Side-chain swaps in an antibody Fv against poly(3-hydroxybutyrate) depolymerase

Target, from Craterilacuibacter (possibly a single domain): MNEILVIRRHSLSRADAKQAAEAIAQALADEHALAYEWVDELVLHFMRSGVNGSLLLDEGQVTVRVRLGWLLIPFKSALEDAIHDYFDQHFSEH

Starting Fv: VH: EVKLEESGGGLVQPGGSMKLSCAASGFNFSSAWMNWVRQSPEKGLEWVAEIQNKFLNYAIYYAESVKERFTILRDDSKSSVYLQMNSLRAEDTGIYYCSRIQILGNGVNDKVEIVWGAGTTVTVSS VL: DIQMTQSPTSLSASVGETVTITCRTSENIGSALTWYQQKQGKSPQVLVYNTNNLADGVPSRFSGSGSGTQYSLKINSLQPEDFGTYYCQHARSFPRTFGGGTKLEIK

In silico complex, binder last:
């Protein structure tokens, strides 16, 4: 499967969850050159060659979905582990 | 125009060392995946090593046959990739190509561009 | 390592004929297969990526197909410039193994 799906529950307010999500996105931009943009108040979009990803903020829950191009499949596990690590750092409750 | 120019090949005795260089121009080097591939009459094309870009933390992969003897390095400031080869063996003889992989898609059925240099010859013989 | 078995090892055909070269893999590679053409004295060039996508500038007489562990490159209406050696390579995992090559000679 060429898709990563990570779902995390949390007890943060919507505003605090949004701040945590943007902190993750900024870290990814700084550390991995992964550009992002908010497409509305609840959805971040991540784009680069070979990657199409989104982060959705729901009440008490964050969902990350990343679709990988065919050349990136070998790196799926490492990318998924990195996503979990970023969530562990910024969404400490679930 | 994308160009890759390998250098540093030549004759070396078994057990010796050699460093290959690949100078790149005409593209955004820092975003590219860089590879070494070698070719011999006996084995044909053989993938040797890959070094990734910043997105993948500059991850490095080697063929088992060269692991712990070869080191791939990149220097984005010089648009260059290198292959340090130690403990060379007769079976390492061949033409060494530098190649660039660029992904041009949005994470679905990605288009890729793959460009190879002209190669540099390594001969391991006493 | 995923073994890549190309067949035939060599092939002679006349201009205008249609030929098929195959690449069998020891494991399912999820269509992550690239075909290269190498002309005498030159470095390889991409023909087909991800099983069935033609690289820019490649004539439409070339086509790729397959899935799982079986892949093919078909060349319709052979031309004199199609002479050379053809290689498959997978990108499912590391190492990114090549097939042994198929030498195509024009009669």
């Amino acid at each position: 499967m060429n898709e990563i799906l990570v779902i995390r529950r949390h007890s943060l307010s919507r505003a605090d969850a949004k701040q945590a999500a943007e902190a993750i996105a900024q870290a990814l931009a700084d550390e991995h050159a992964l550009a992002y943009e908010w497409v509305d108040e609840l959805v971040l979009h991540f784009m680069r060659s070979g990657v199409n990803g989104s982060l959705l903020l729901d009440e008490g829950q964050v969902t990350v979905r990343v679709r990988l191009g065919w050349l990136l499949i070998p790196f799926k596990s490492a990318l998924e582990d990195a996503i979990h690590d970023y969530f562990d750092q910024h969404f400490s409750e679930h | 125009e994308v160009k890759l120019e390998e250098s540093g090949g030549g004759l070396v005795q078994p057990g010796g060392s050699m460093k290959l260089s690949c100078a790149a121009s005409g593209f955004n080097f820092s975003s590219a995946w860089m590879n070494w591939v070698r070719q011999s009459p006996e084995k044909g094309l053989e993938w040797v090593a890959e070094i990734q870009n910043k997105f993948l933390n500059y991850a490095i992969y080697y063929a088992e046959s060269v692991k712990e003897r070869f080191t791939i390095l990149r220097d984005d400031s010089k648009s260059s990739v290198y292959l340090q080869m130690n403990s060379l063996r007769a079976e390492d003889t061949g033409i060494y190509y530098c190649s660039r992989i660029q992904i041009l898609g949005n994470g679905v059925n990605d288009k890729v561009e793959i460009v190879w240099g002209a190669g540099t010859t390594v001969t391991v013989s006493s | 390592d995923i073994q890549m078995t190309q067949s035939p090892t060599s092939l002679s055909a006349s201009v205008g004929e249609t030929v098929t070269i195959t690449c069998r893999t020891s494991e399912n590679i999820g269509s992550a297969l690239t075909w290269y053409q190498q002309k005498q004295g030159k470095s390889p060039q991409v023909l087909v990526y991800n099983t069935n996508n033609l690289a820019d500038g490649v004539p439409s007489r070339f086509s790729g197909s397959g899935s799982g562990t079986q892949y093919s490159l078909k060349i319709n209406s052979l031309q004199p410039e199609d002479f050379g050696t053809y290689y498959c390579q997978h990108a499912r995992s590391f190492p990114r193994t090549f097939g042994g090559g198929t030498k195509l000679e024009i009669k």

Residues are numbered sequentially along each chain. HC and LC mark the antibody's heavy and light chains, and unmarked residues belong to the target. All structures and binding outcomes were computed, and none was tested experimentally.

The site included a hydrophobic stretch from Trp70 to Leu79, a strand and loop from Met47 to Asn52, and Asp30 to Leu34. Initially, CDR-H2 lay against His32 and Phe75, CDR-H3 met Ser49, Gly50, Trp70 and Leu71, and the LC touched Trp70 and Phe75.

(1) LC A32L/F94Y improved predicted binding over the start and became the running best. LC Leu32 in CDR-L1 kept alanine's contact with Trp70 and also reached Pro74, as suits a longer nonpolar side chain. LC Tyr94 in CDR-L3 lay against Phe75, as phenylalanine had. HC contacts shifted too, and neither swap could be credited alone.

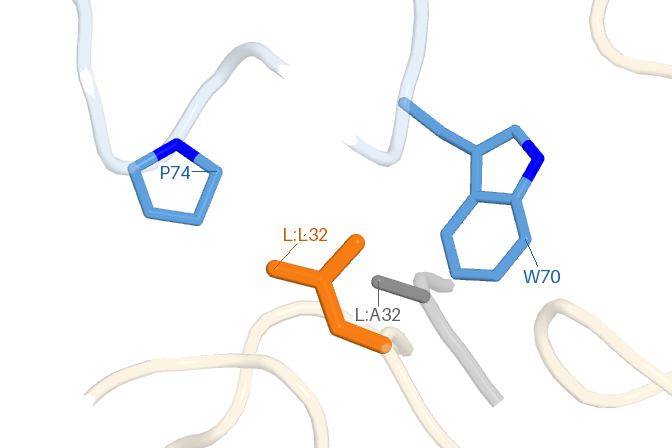
LC A32L beside Trp70 and Pro74, with the old side chain gray, the new one orange and target residues blue. Throughout, dashed lines are the polar contacts of just the one model drawn; a bond that most other predictions lack is treated as absent in the text.

(2) LC Y94S sharply reduced predicted binding, and the candidate could not be placed reliably on the target. Serine retained a hydroxyl but lacked the ring that had met Phe75, suggesting that this position needed nonpolar bulk.

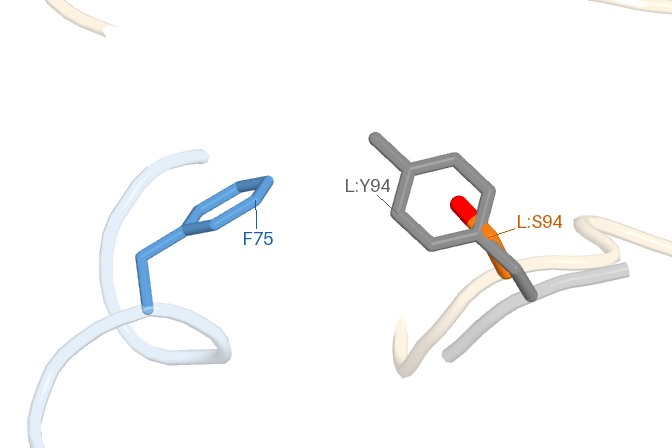
LC Y94S near Phe75, overlaid on the earlier pose.

(3) HC N106K/V108T was expected to reduce affinity greatly, and no dependable complex emerged. In CDR-H3, HC Asn106 had touched Met47 and hydrogen-bonded to the Arg48 backbone, while HC Val108 contacted Val51, Asn52, Arg67 and Leu68. A positive charge near Arg48 or a hydroxyl in a partly nonpolar patch could have been responsible.

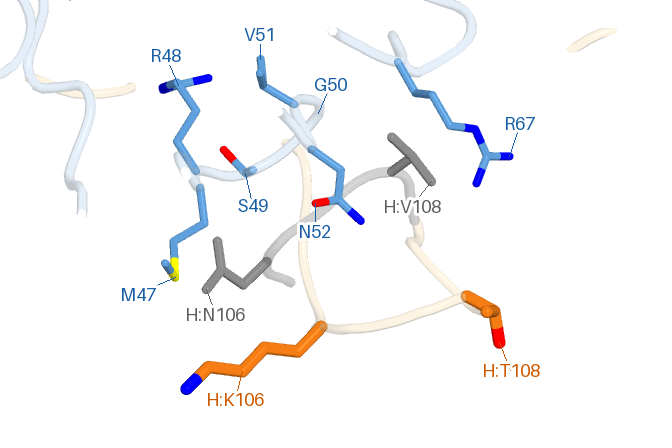
HC N106K/V108T with Met47 to Asn52 and Arg67, overlaid on the earlier pose.

(4) With HC K54Y/LC R92V, predicted binding fell steeply and the pose was uncertain. HC Lys54 in CDR-H2 had hydrogen-bonded to the Asp30 backbone and rested against Glu31 and His32, an acidic patch that plausibly suited lysine better than tyrosine. LC Arg92 had only grazed Pro74, although its part could not be excluded.

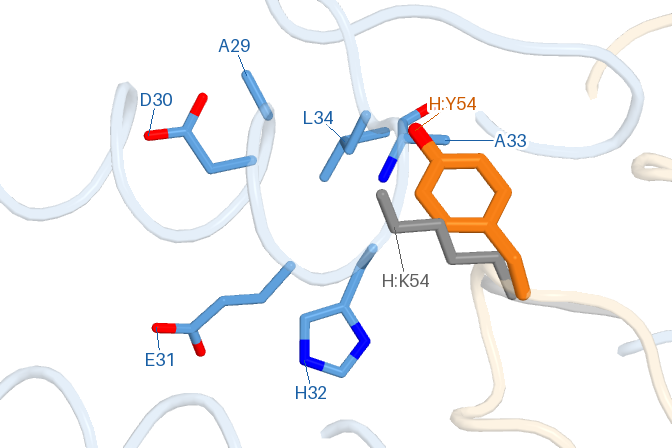
HC K54Y with Ala29 to Leu34, overlaid on the earlier pose.

(5) HC I103P greatly reduced predicted binding, leaving no trustworthy pose. HC Ile103 had sat against Ser49, Leu71 and Leu72. Proline has less reach, restricts the backbone and lacks an amide hydrogen, so it may have distorted CDR-H3.

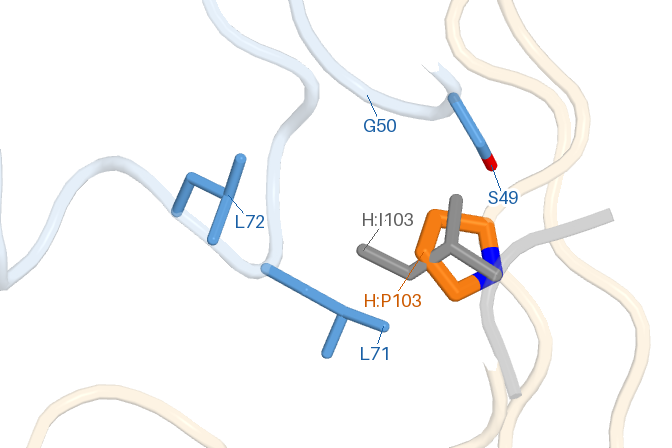
HC I103P with Ser49, Gly50, Leu71 and Leu72.

(6) Predicted binding was much reduced by HC F55L/G107L, whose placement was unresolved. HC Phe55 in CDR-H2 had packed among Leu34, Arg48, Val51, Leu72 and Leu79, and HC Gly107 had formed backbone-to-backbone hydrogen bonds with Arg48, Gly50 and Val51. Leucine may have underfilled the first site, crowded the second, or both.

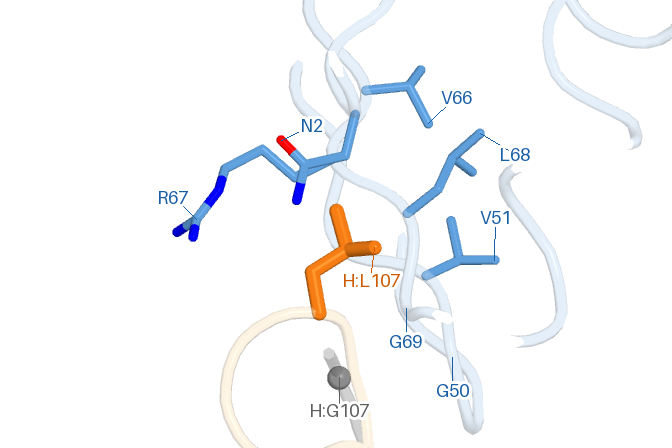
HC G107L near Gly50, Val51 and Val66 to Gly69, overlaid on the earlier pose.

(7) HC N106R alone caused a large drop in predicted binding, with no convincing pose. Like lysine in candidate 3, arginine put a long cation where a compact, neutral amide had bonded to the Arg48 backbone. Charge repulsion or crowding would fit both results.

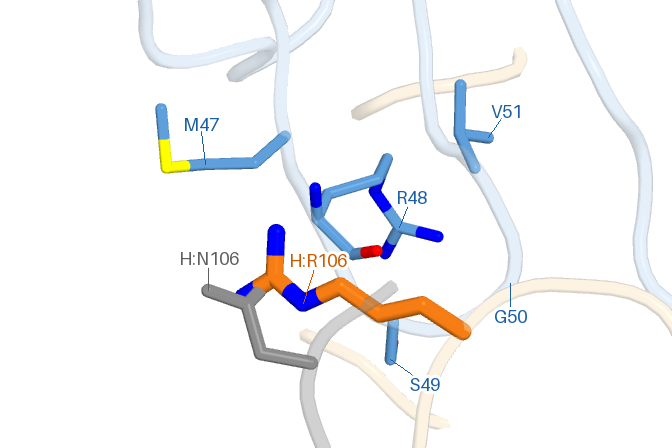
HC N106R with Met47 to Val51, overlaid on the earlier pose.

(8) HC D110S/LC T34Y was expected to reduce affinity severely and yielded no reliable model. HC Asp110 had lain against Trp70 and hydrogen-bonded to it through its own backbone, while LC Thr34 had only brushed that residue. Serine may have altered the loop's shape, or tyrosine may have crowded Trp70.

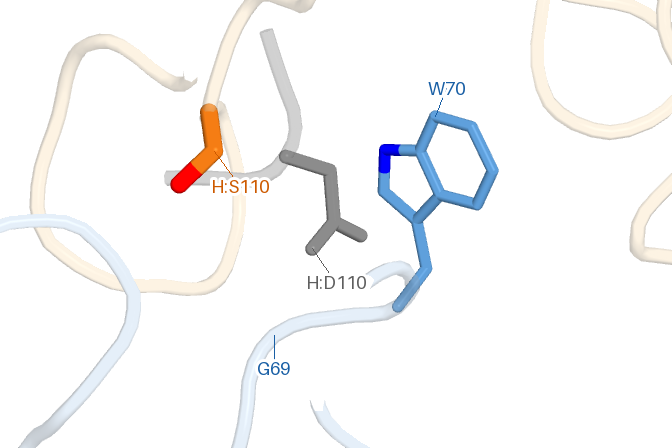
HC D110S near Gly69 and Trp70, overlaid on the earlier pose.

(9) For HC F55M/D110E, predicted binding was again far lower and the pose undetermined. Both swaps were conservative, but methionine lacked the flat ring that had met Leu34, Val51 and Leu79, and glutamate lengthened the acidic side chain beside Trp70. Either site may have required a specific shape.

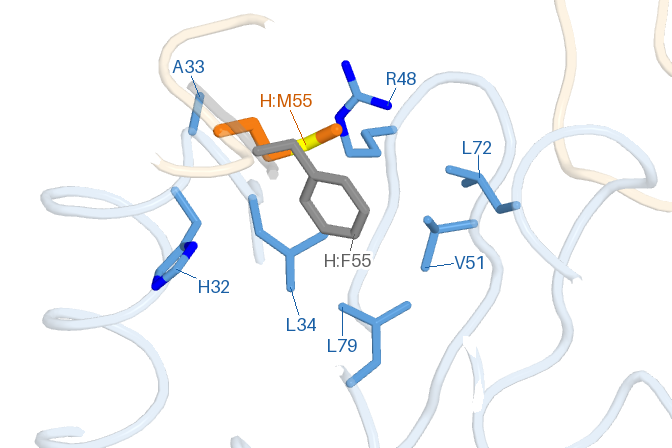
HC F55M with His32, Leu34, Arg48, Val51, Leu72 and Leu79, overlaid on the earlier pose.

(10) HC F55N strongly reduced predicted binding on its own, and no credible pose remained. Asparagine could in principle have kept the backbone hydrogen bond to His32, so the loss pointed to the ring's packing in a largely hydrophobic pocket.

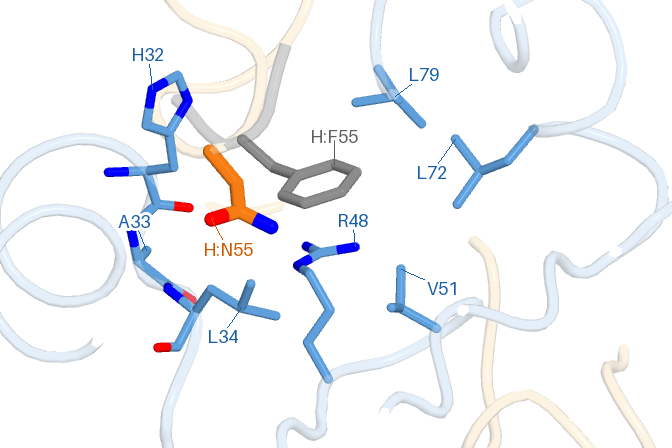
HC F55N with His32, Leu34, Arg48, Val51, Leu72 and Leu79, overlaid on the earlier pose.

(11) HC Q52L/I103L was expected to enhance affinity and replaced candidate 1 as the running best. HC Leu52 packed against Phe75, which glutamine had scarcely reached. HC Leu103 kept Leu71 and Leu72, touched Gly50 and formed a backbone hydrogen bond to Ser49. Better nonpolar fit probably outweighed the contacts lost at HC Asn106 and HC Gly107, but the swaps were not separated.

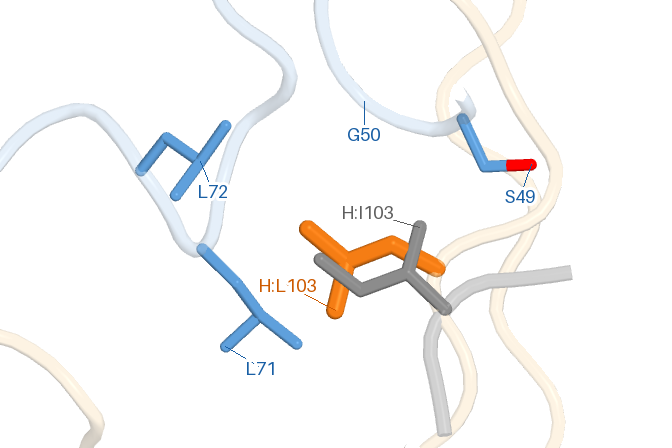
HC I103L with Ser49, Gly50, Leu71 and Leu72.

(12) Predicted binding improved with HC N53D, which became the running best. Asparagine at this CDR-H2 position had made only glancing contact with Arg48, whereas the similarly sized aspartate formed a salt bridge with it. Charge pairing was the likely reason, and HC Leu103 also gained packing against Ser49.

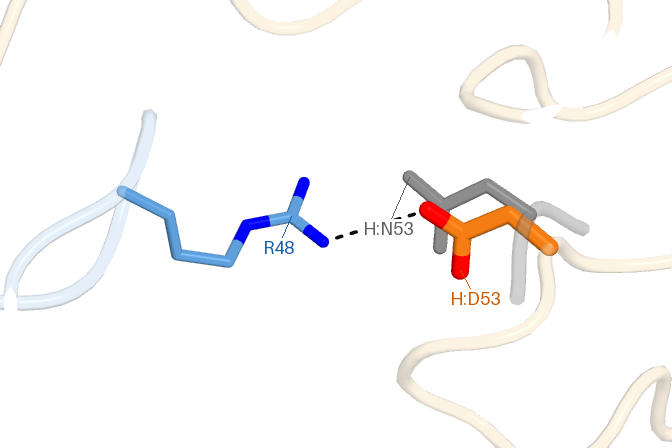
HC N53D beside Arg48.

(13) LC L32N/Y94L reduced predicted binding. LC Asn32 still touched Trp70 and hydrogen-bonded to its backbone, but lost Pro74. LC Leu94 still met Phe75, without an aromatic ring. The new bond and added contacts with Ile73 and Leu79 elsewhere apparently did not compensate for poorer packing at one or both positions.

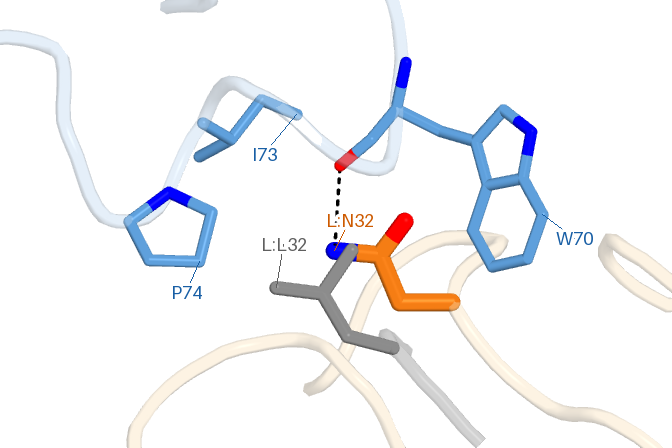
LC L32N with Trp70, Ile73 and Pro74.

(14) HC L103V was expected to reduce affinity. Valine preserved the backbone hydrogen bond to Ser49 and the contact with Leu71, but touched Gly50 in place of Ser49 and Leu72. HC Val108 also lost Arg67. The shorter side chain probably filled the site less well.

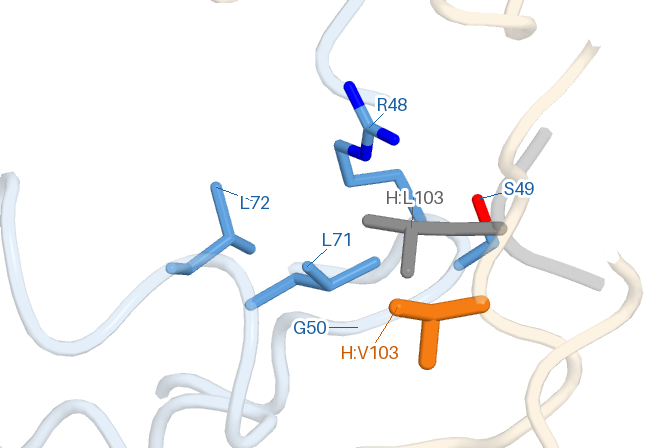
HC L103V with Arg48 to Gly50, Leu71 and Leu72.

(15) With HC D53Y/L103H, predicted binding was essentially unchanged, and the running best was retained. HC Tyr53 exchanged the Arg48 salt bridge for packing against Ser49 and a hydrogen bond to its backbone. HC His103 lost Leu72 but reached Gly69 and hydrogen-bonded to the Trp70 and Leu71 backbones. Gains and losses may have cancelled.

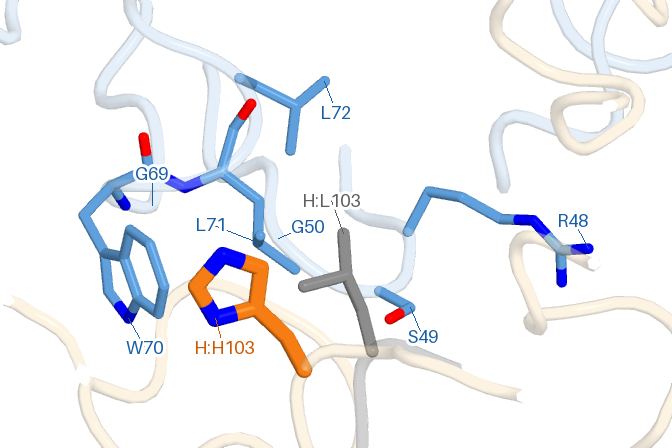
HC L103H with Arg48 to Gly50 and Gly69 to Leu72.

(16) HC W33L reduced predicted binding substantially. HC Trp33 in CDR-H1 had spanned Leu71, Leu72 and Phe75, whereas leucine made no lasting target contact. HC Phe55 also lost Leu72. The broad indole ring, beyond hydrophobicity alone, appeared necessary to reach this surface.

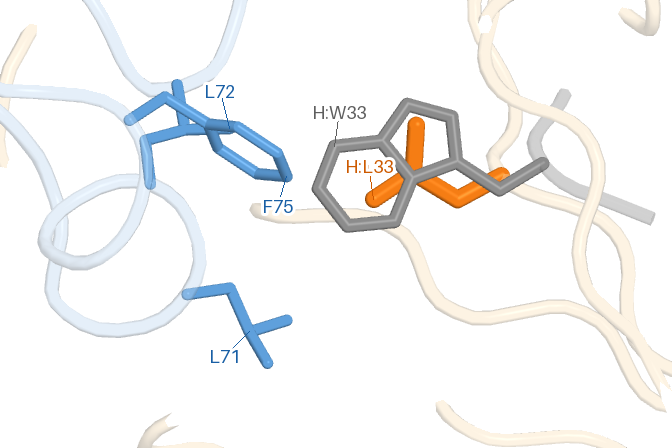
HC W33L with Leu71, Leu72 and Phe75.

Candidate 12 was the best overall, carrying HC Q52L/N53D/I103L and LC A32L/F94Y. Its interface was modelled with confidence, and its predicted binding was greatly improved over the start.

Final Fv: VH: EVKLEESGGGLVQPGGSMKLSCAASGFNFSSAWMNWVRQSPEKGLEWVAEILDKFLNYAIYYAESVKERFTILRDDSKSSVYLQMNSLRAEDTGIYYCSRIQLLGNGVNDKVEIVWGAGTTVTVSS VL: DIQMTQSPTSLSASVGETVTITCRTSENIGSLLTWYQQKQGKSPQVLVYNTNNLADGVPSRFSGSGSGTQYSLKINSLQPEDFGTYYCQHARSYPRTFGGGTKLEIK

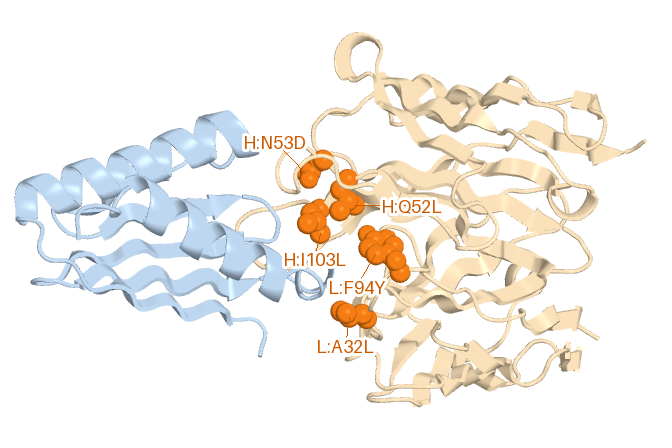
The final complex, with the target pale blue, the Fv pale orange and side chains that differ from the start as orange spheres.

Against this target, the predictions favored broad nonpolar coverage of Trp70 to Leu79: tryptophan at HC 33, phenylalanine at HC 55, an aromatic residue at LC 94 and leucine at HC 103. Leucines at HC 52 and LC 32 extended that coverage, although each was introduced only in a pair. Around this core, the predictions favored aspartate at HC 53 opposite Arg48, with tyrosine there and histidine at HC 103 a comparable combination. HC Lys54, HC Gly107, HC Val108 and HC Asp110 also carried contacts and appeared worth keeping, on the weaker evidence of paired swaps. The changes to avoid, by these predictions, were smaller or polar replacements for the aromatic residues, proline or valine at HC 103, and long, positively charged side chains at HC 106.